Target, the PHD finger protein ALFIN-LIKE from rosids (possibly a single domain of it): MAPKPRTVKEIFKDYRGRRTALINALTRDADQVYDLCDPEKENLCLYGHSDESWEVCLPEEQVPTDIPEPALGINFGREGINRSDWFRMVAMHSDSWLVCVAYYFGFSLNSNERAQLFNLMNNLPNISEVVANWKPDGDKSTKNSGNNSRGNTQVSVFL

Starting design, a 65-residue minibinder: MNIYEKFIKKIERAEKQMKKAIIKAAKRNGLDDGEEVKEIKEEAKEIFEQRLSNYKKIVKEMKKK

Predicted starting complex, target first:
């Protein structure tokens, strides 16, 4: 059982893990997420976990939890909206939730520490920016296959 | 109301609930309703309002395409 993050460094590490999970869900695993978010089902949420895994499921019933619930209804109707816009909009929901989780863990930080945490978070592109710039075919050229320590092939600068 | 406007309202509701959750957690952990809770409220308000403003601009551009 992992302890709750308490310091700026620990909270930012937790934030990065959940951010990576949500980016993967909305880029690498987008087809799976799109299929799971059936508009005919009850309001679903997208969770990003600190271990970089993601999950689409019903919200937790217990209101007082250790972590705020994601925005409900990511499986909203998709008629009249293209797939790219749908993902961009879900990414904006995820951005809001991700910030809230960081602040939720940071309630015991002082003002200077909260400012430090927010600056660290702001130095990374938010999820909606990453999703807006995602190119599915380019990942193989930038994927670290381990032994490519010499860098300068056609390395995509696409983060 | 169209789908884009419904989406913005969902984010607004979610951010209000998230702000409430932050304040509730602070009180559960011994912070009173004094100056520190007030400071946290104002910080959260500024951050979420700025983000919401940006999202409204992006959604407005989506609607025009």
């Amino acid at each position: 059982m992992a302890p709750k993050p308490r310091t700026v460094k620990e909270i930012f590490k937790d934030y990065r893990g959940r951010r990576t999970a949500l980016i993967n869900a909305l880029t690498r695993d987008a087809d799976q997420v799109y299929d799971l978010c059936d508009p005919e089902k009850e309001n679903l949420c997208l969770y990003g976990h600190s271990d970089e895994s993601w999950e689409v499921c019903l919200p937790e019933e217990q209101v007082p939890t250790d972590i705020p619930e994601p925005a409900l209804g990511i499986n909203f109707g998709r008629e009249g909206i293209n797939r790219s816009d749908w993902f961009r909009m879900v990414a904006m929901h995820s951005d809001s939730w991700l910030v809230c989780v960081a602040y939720y863990f940071g309630f015991s930080l002082n003002s200077n520490e909260r400012a430090q945490l927010f600056n660290l978070m702001n130095n990374l592109p938010n999820i909606s920016e990453v999703v807006a710039n995602w190119k599915p075919d380019g990942d193989k050229s930038t994927k670290n296959s381990g032994n490519n320590s010499r860098g300068n092939t056609q390395v995509s600068v696409f983060l | 109301m169209n789908i884009y406007e419904k989406f913005i309202k969902k984010i607004e509701r979610a951010e209000k609930q998230m702000k409430k959750a932050i304040i509730k957690a602070a009180k559960r952990n011994g912070l009173d309703d004094g100056e520190e809770v007030k400071e946290i409220k104002e910080e959260a308000k500024e951050i979420f309002e700025q983000r919401l403003s940006n999202y409204k601009k992006i959604v407005k551009e989506m609607k025009k395409k």

The site comprised a largely helical target surface, including Met89, Met92, His93, Ser96, Cys100 and Tyr103, bordered by loop residues such as Glu69, Ala71, Ile81 and Phe107. Two binder helices lay against it. Below, residues numbered 65 or higher are the target's, and the rest are the binder's. All structures and effects on binding were computed, not measured. Each step was built on the best design so far, termed the reference.

In the first step, Ala14→Leu was predicted to shift binding favorably. On the first helix, alanine had touched only target Ala71, whereas leucine reached His93, Ser96 and Trp97. The larger hydrophobic side chain probably filled space that a methyl group left empty. This variant became the reference.

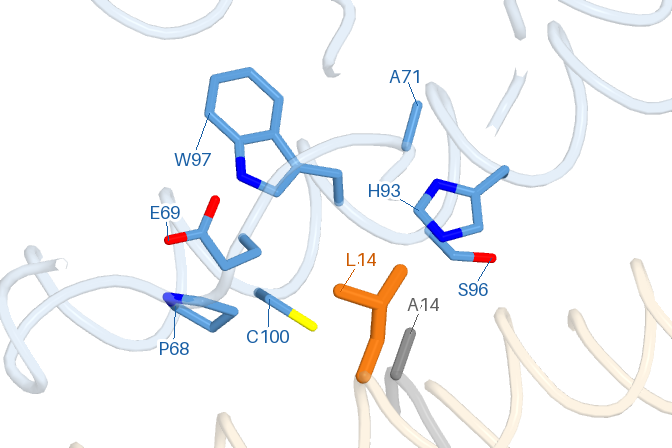
Ala14→Leu near target Ala71, His93, Ser96 and Trp97, with the old side chain gray, the new one orange and target residues blue. Dashes in these pictures mark polar contacts in a single prediction; the text follows the consensus of the predictions, so the two can differ.

The pair Lys6→Tyr and Met62→Ala was classed computationally as strongly affinity-reducing. Tyr6 exchanged lysine's contact with target Phe76 for hydrogen bonds to the backbone of Leu72 and Gly73. On the second helix, Ala62 lost methionine's packing against Asp85, Arg88 and Met89. This step could not divide the cost between the mutations, and neither was kept.

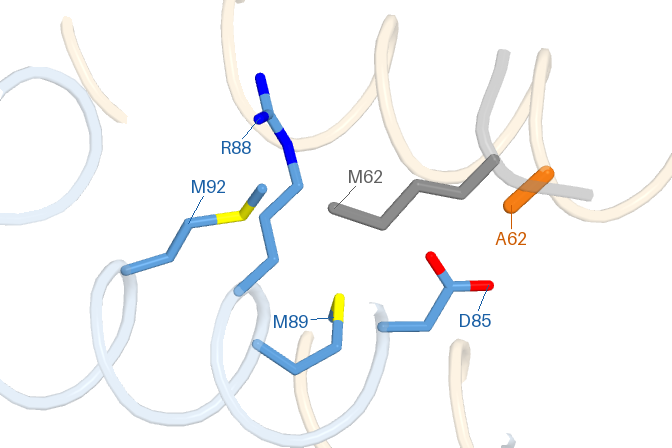
Met62→Ala beside target Asp85, Arg88, Met89 and Met92.

Judged against the reference, Tyr55→Leu, on the second helix, conferred diminished predicted binding. Tyrosine had rested on target Met92 and Asp95 and hydrogen-bonded to the latter. Leucine contacted Met89 and Met92, which apparently did not make up for losing Asp95 in this background.

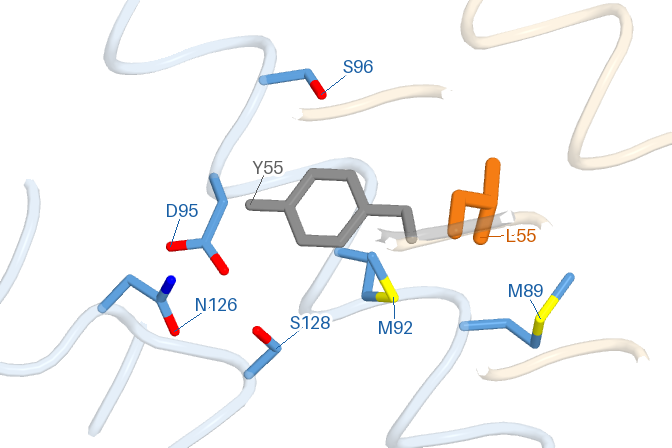
Tyr55→Leu with target Met89, Met92 and Asp95.

The model suggested that Ile11→Leu left affinity about where it was. Isoleucine had packed against target Met92 and His93, while its isomer only grazed them. A close fit at this first-helix position therefore seemed dispensable, although Ile11 was retained.

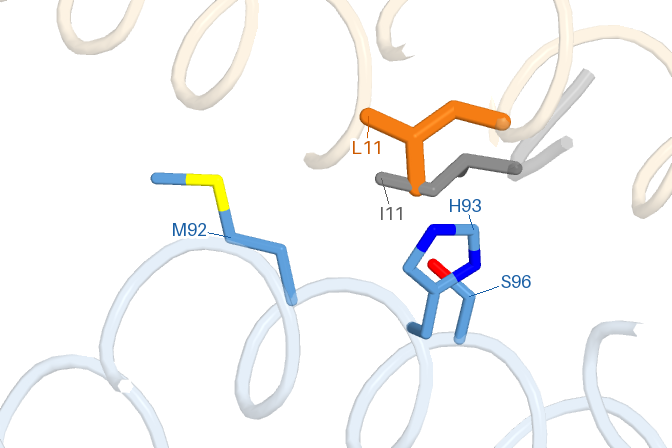
Ile11→Leu near target Met92, His93 and Ser96.

According to the prediction, the Tyr4→Phe variant bound much like the reference. Removing the hydroxyl eliminated a hydrogen bond to target Asp85, but the ring still lay against Ile81 and Met89, suggesting that the packing mattered more. Tyr4 stayed.

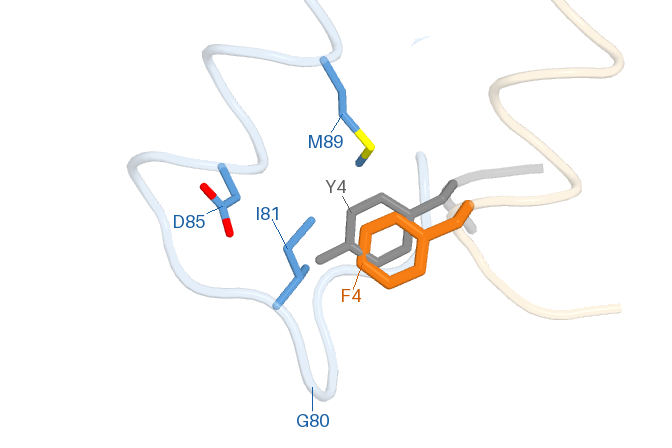
Tyr4→Phe with target Ile81, Asp85 and Met89.

Placed in the reference, Lys6→Leu left modelled binding essentially unchanged. Lysine had leaned on target Phe76, whereas leucine found no lasting partner. That contact appeared to contribute little, and the mutation was not adopted.

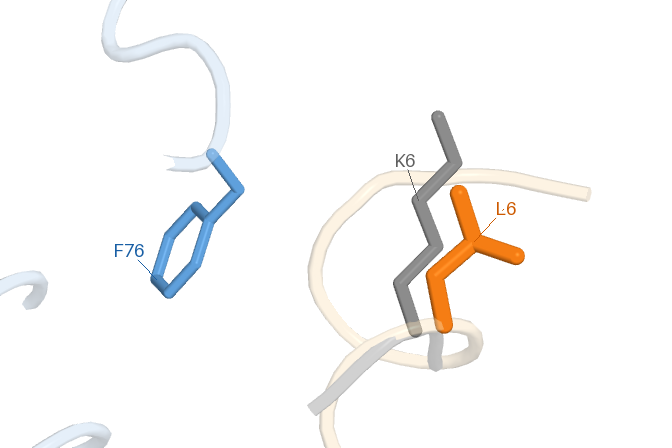
Lys6→Leu beside target Phe76.

The double mutant carrying Leu14→Asn and Tyr55→Ile fell into the affinity-reducing class of predictions. The smaller, polar Asn14 withdrew from target His93, Ser96 and Trp97 and touched only Ala71, as alanine had. Ile55 kept Met92 but lost the hydrogen bond to Asp95. Either loss could have contributed, and the pair was discarded.

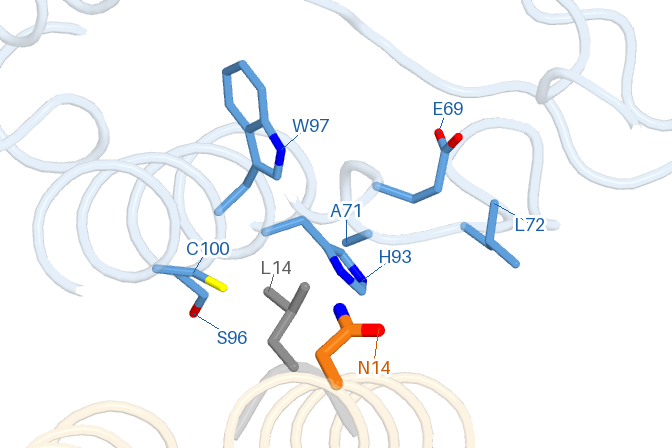
Leu14→Asn among target Ala71, His93, Ser96 and Trp97.

Relative to the reference, Ile3→Tyr conferred no appreciable change in computed binding. Near the binder's amino terminus, tyrosine preserved the contacts with target Phe76 and Ile81 and added packing and a hydrogen bond with Trp86. These additions brought no evident benefit, so the reference stood.

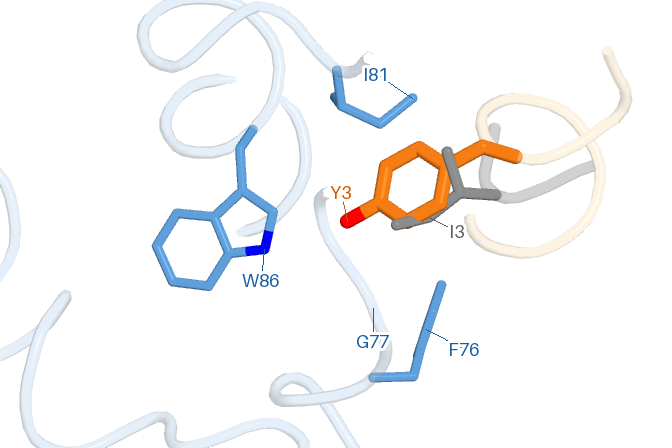
Ile3→Tyr with target Phe76, Ile81 and Trp86.

For Asn29→Phe, the model indicated lower affinity than before. At the end of the first helix, asparagine had only brushed target Phe107, and phenylalanine packed against it. Farther along the helix, however, Ile11 lost His93, Leu14 lost Trp97 and Ala21 lost Tyr104. Accommodating the ring may have disturbed how the helix sat, and Asn29 was kept.

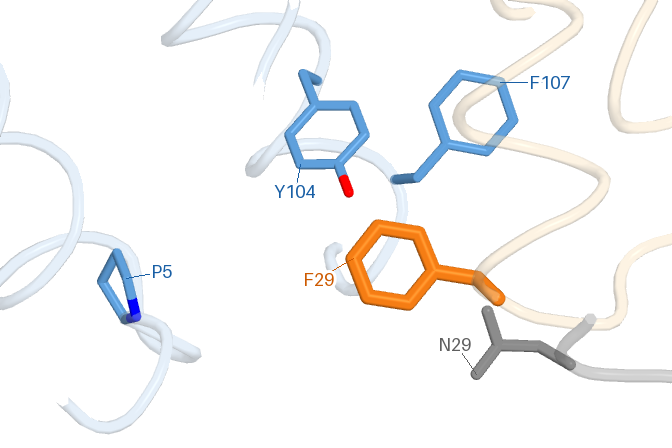
Asn29→Phe near target Tyr104 and Phe107.

The Ala25→Asn variant was predicted to bind about as well as the reference. Asparagine maintained alanine's contact with target Phe107, packed on Tyr104 and hydrogen-bonded to its backbone. The new bond may merely have repaid the cost of stripping water from an amide. Alanine remained.

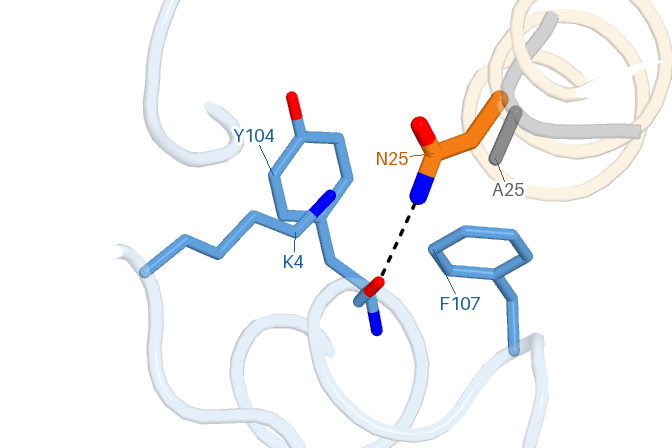
Ala25→Asn against target Tyr104 and Phe107.

Introducing Phe48→Asp into the second helix left predicted binding roughly where it stood. Phenylalanine had covered target Ser96 and Cys100, while aspartate made no persistent contact. New contacts from binder Gln17 to Glu69 and Cys100, and from Met18 to Val99, perhaps compensated. The mutation was not carried forward.

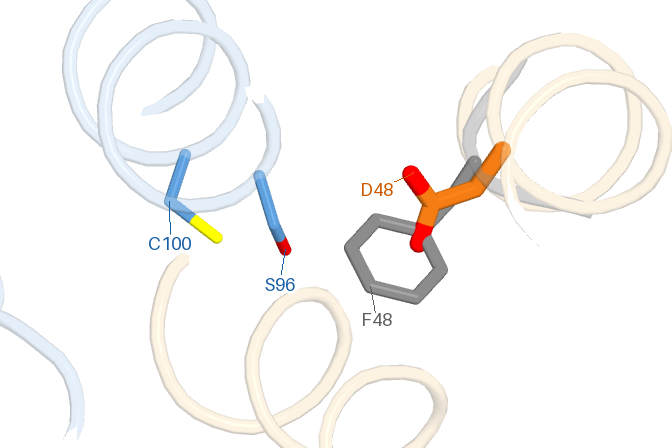
Phe48→Asp near target Ser96 and Cys100.

Met18→Tyr was classified by the computation as strongly affinity-enhancing. Midway along the first helix, methionine had contacted only target Cys100. Tyrosine packed against Ser96, Trp97 and Cys100 and hydrogen-bonded to the backbone of Glu69. A rigid ring with a polar tip probably suited this spot because it could cover the target helix while reaching the adjacent loop. This variant became the reference.

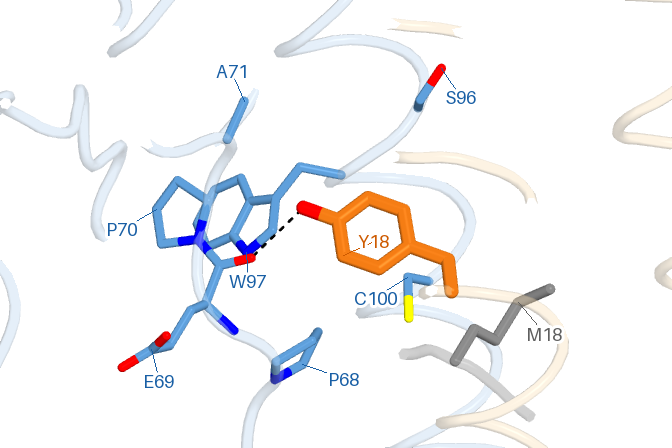
Met18→Tyr among target Glu69, Ser96, Trp97 and Cys100.

Compared with that reference, Lys6→Tyr alone conferred greatly diminished predicted binding. Lysine by then had no stable target contact. Tyrosine gained Phe76, but binder Tyr18 lost its bond to Glu69, and Glu15 its bond to Ser96. Since leucine had been tolerated, the bulkier ring may have shifted the helix away from better interactions. It was rejected, and the result showed that the earlier paired loss need not have come from Met62→Ala.

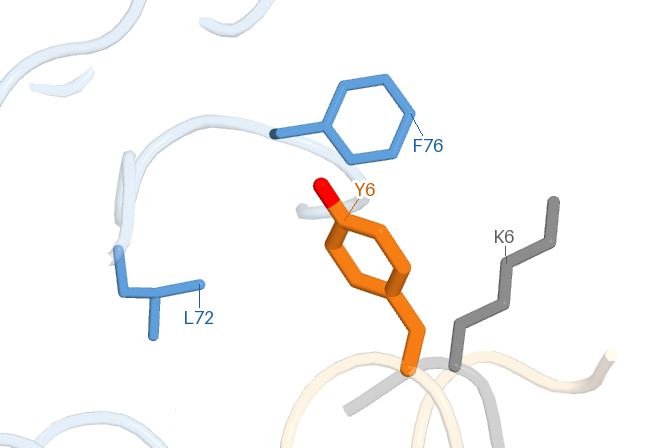
Lys6→Tyr beside target Leu72 and Phe76.

The model suggested that Ile3→Val together with Tyr55→Ile raised affinity. Val3 still packed on target Ile81 and Ile55 on Met92, while binder Ile58 gained Arg88 and Val59 lost Met92. These contacts did not clearly explain the gain, and neither mutation could be credited alone. Tyr55 had already lost Asp95 in this reference, which perhaps made it cheaper to replace than before. Both mutations were carried forward.

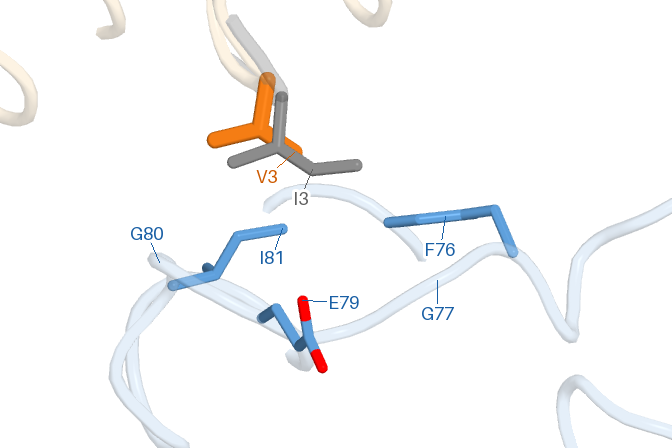
Ile3→Val near target Phe76, Gly77 and Ile81.

By the prediction, the Met62→Tyr variant bound less well than the reference. Methionine had lain against target Asp85, Arg88 and Met89, but tyrosine retained only Arg88. A flexible chain presumably followed this surface better than a rigid ring, and Met62 was preserved.

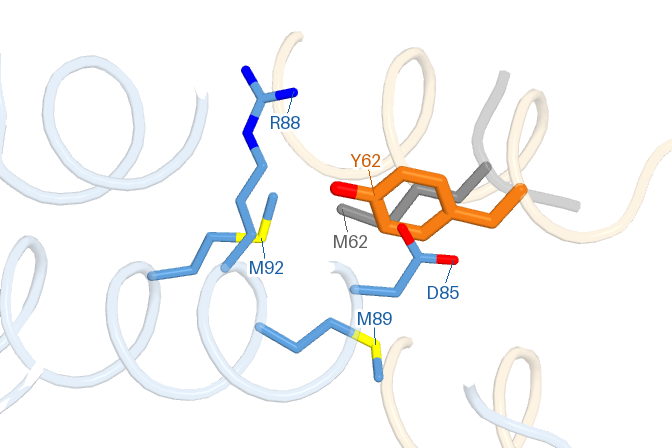
Met62→Tyr with target Asp85, Arg88 and Met89.

Phe7→Asn, when placed in the reference, shifted modelled binding very unfavorably. Phenylalanine had spanned target Met89, Met92 and His93. Asparagine kept Met89, touched Phe76 and hydrogen-bonded to the backbone of Gly77, but gave up Met92 and His93. A small amide was probably a poor cover for this methionine-rich patch, and Phe7 stayed.

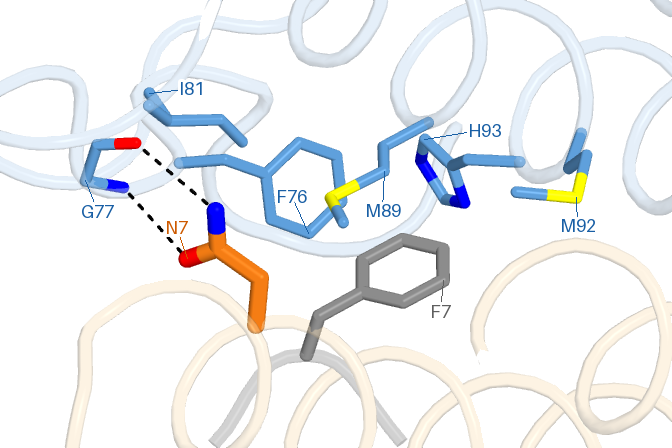
Phe7→Asn among target Gly77, Met89, Met92 and His93.

The combination of Tyr4→Glu and Ala44→Tyr was predicted to be strongly affinity-reducing. Glu4 lost tyrosine's contacts with target Asp85 and Met89, possibly through repulsion by the aspartate. On the second helix, Tyr44 still packed against Tyr103 but lacked the backbone hydrogen bond that Ala44 had made to it. The effects could not be separated, and both mutations were dropped.

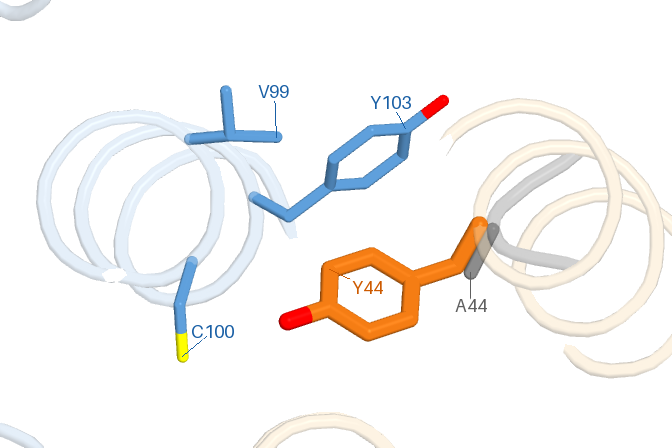
Ala44→Tyr beside target Val99, Cys100 and Tyr103.

The best design overall thus carried Ile3→Val, Ala14→Leu, Met18→Tyr and Tyr55→Ile. It had a confidently modelled interface and was predicted to bind far better than the starting design.

Final sequence: MNVYEKFIKKIERLEKQYKKAIIKAAKRNGLDDGEEVKEIKEEAKEIFEQRLSNIKKIVKEMKKK

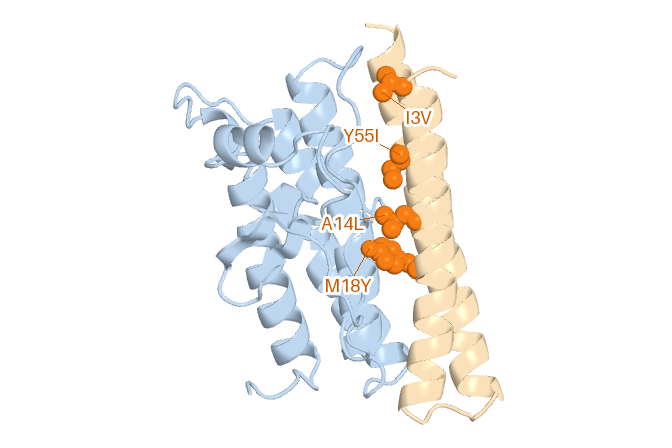
The final complex, with the target pale blue, the binder pale orange and side chains differing from the start as orange spheres.

Taken together, the predictions favored large side chains along the first helix: phenylalanine at binder position 7 over target Met89, Met92 and His93, leucine at 14 beside His93, and tyrosine at 18, covering Trp97 and Cys100 while bonding to the Glu69 backbone. They also favored a flexible methionine at 62, and accepted either tyrosine or phenylalanine at 4. Valine at 3 and isoleucine at 55 were supported only as a pair. Binder Ile22, Ile40 and Ile47 against target Tyr103, and salt bridges from Glu39 and Glu43 to Arg114, added to the modelled interface but went untested.

The changes to avoid were tyrosine at 6 or 62, phenylalanine at 29, asparagine at 7, leucine at 55 while tyrosine there bonded to Asp95, and the pairings of Glu4 with Tyr44 and Asn14 with Ile55. Extra contacts toward the ends of the first helix brought no predicted gain, whereas fuller packing at its center did.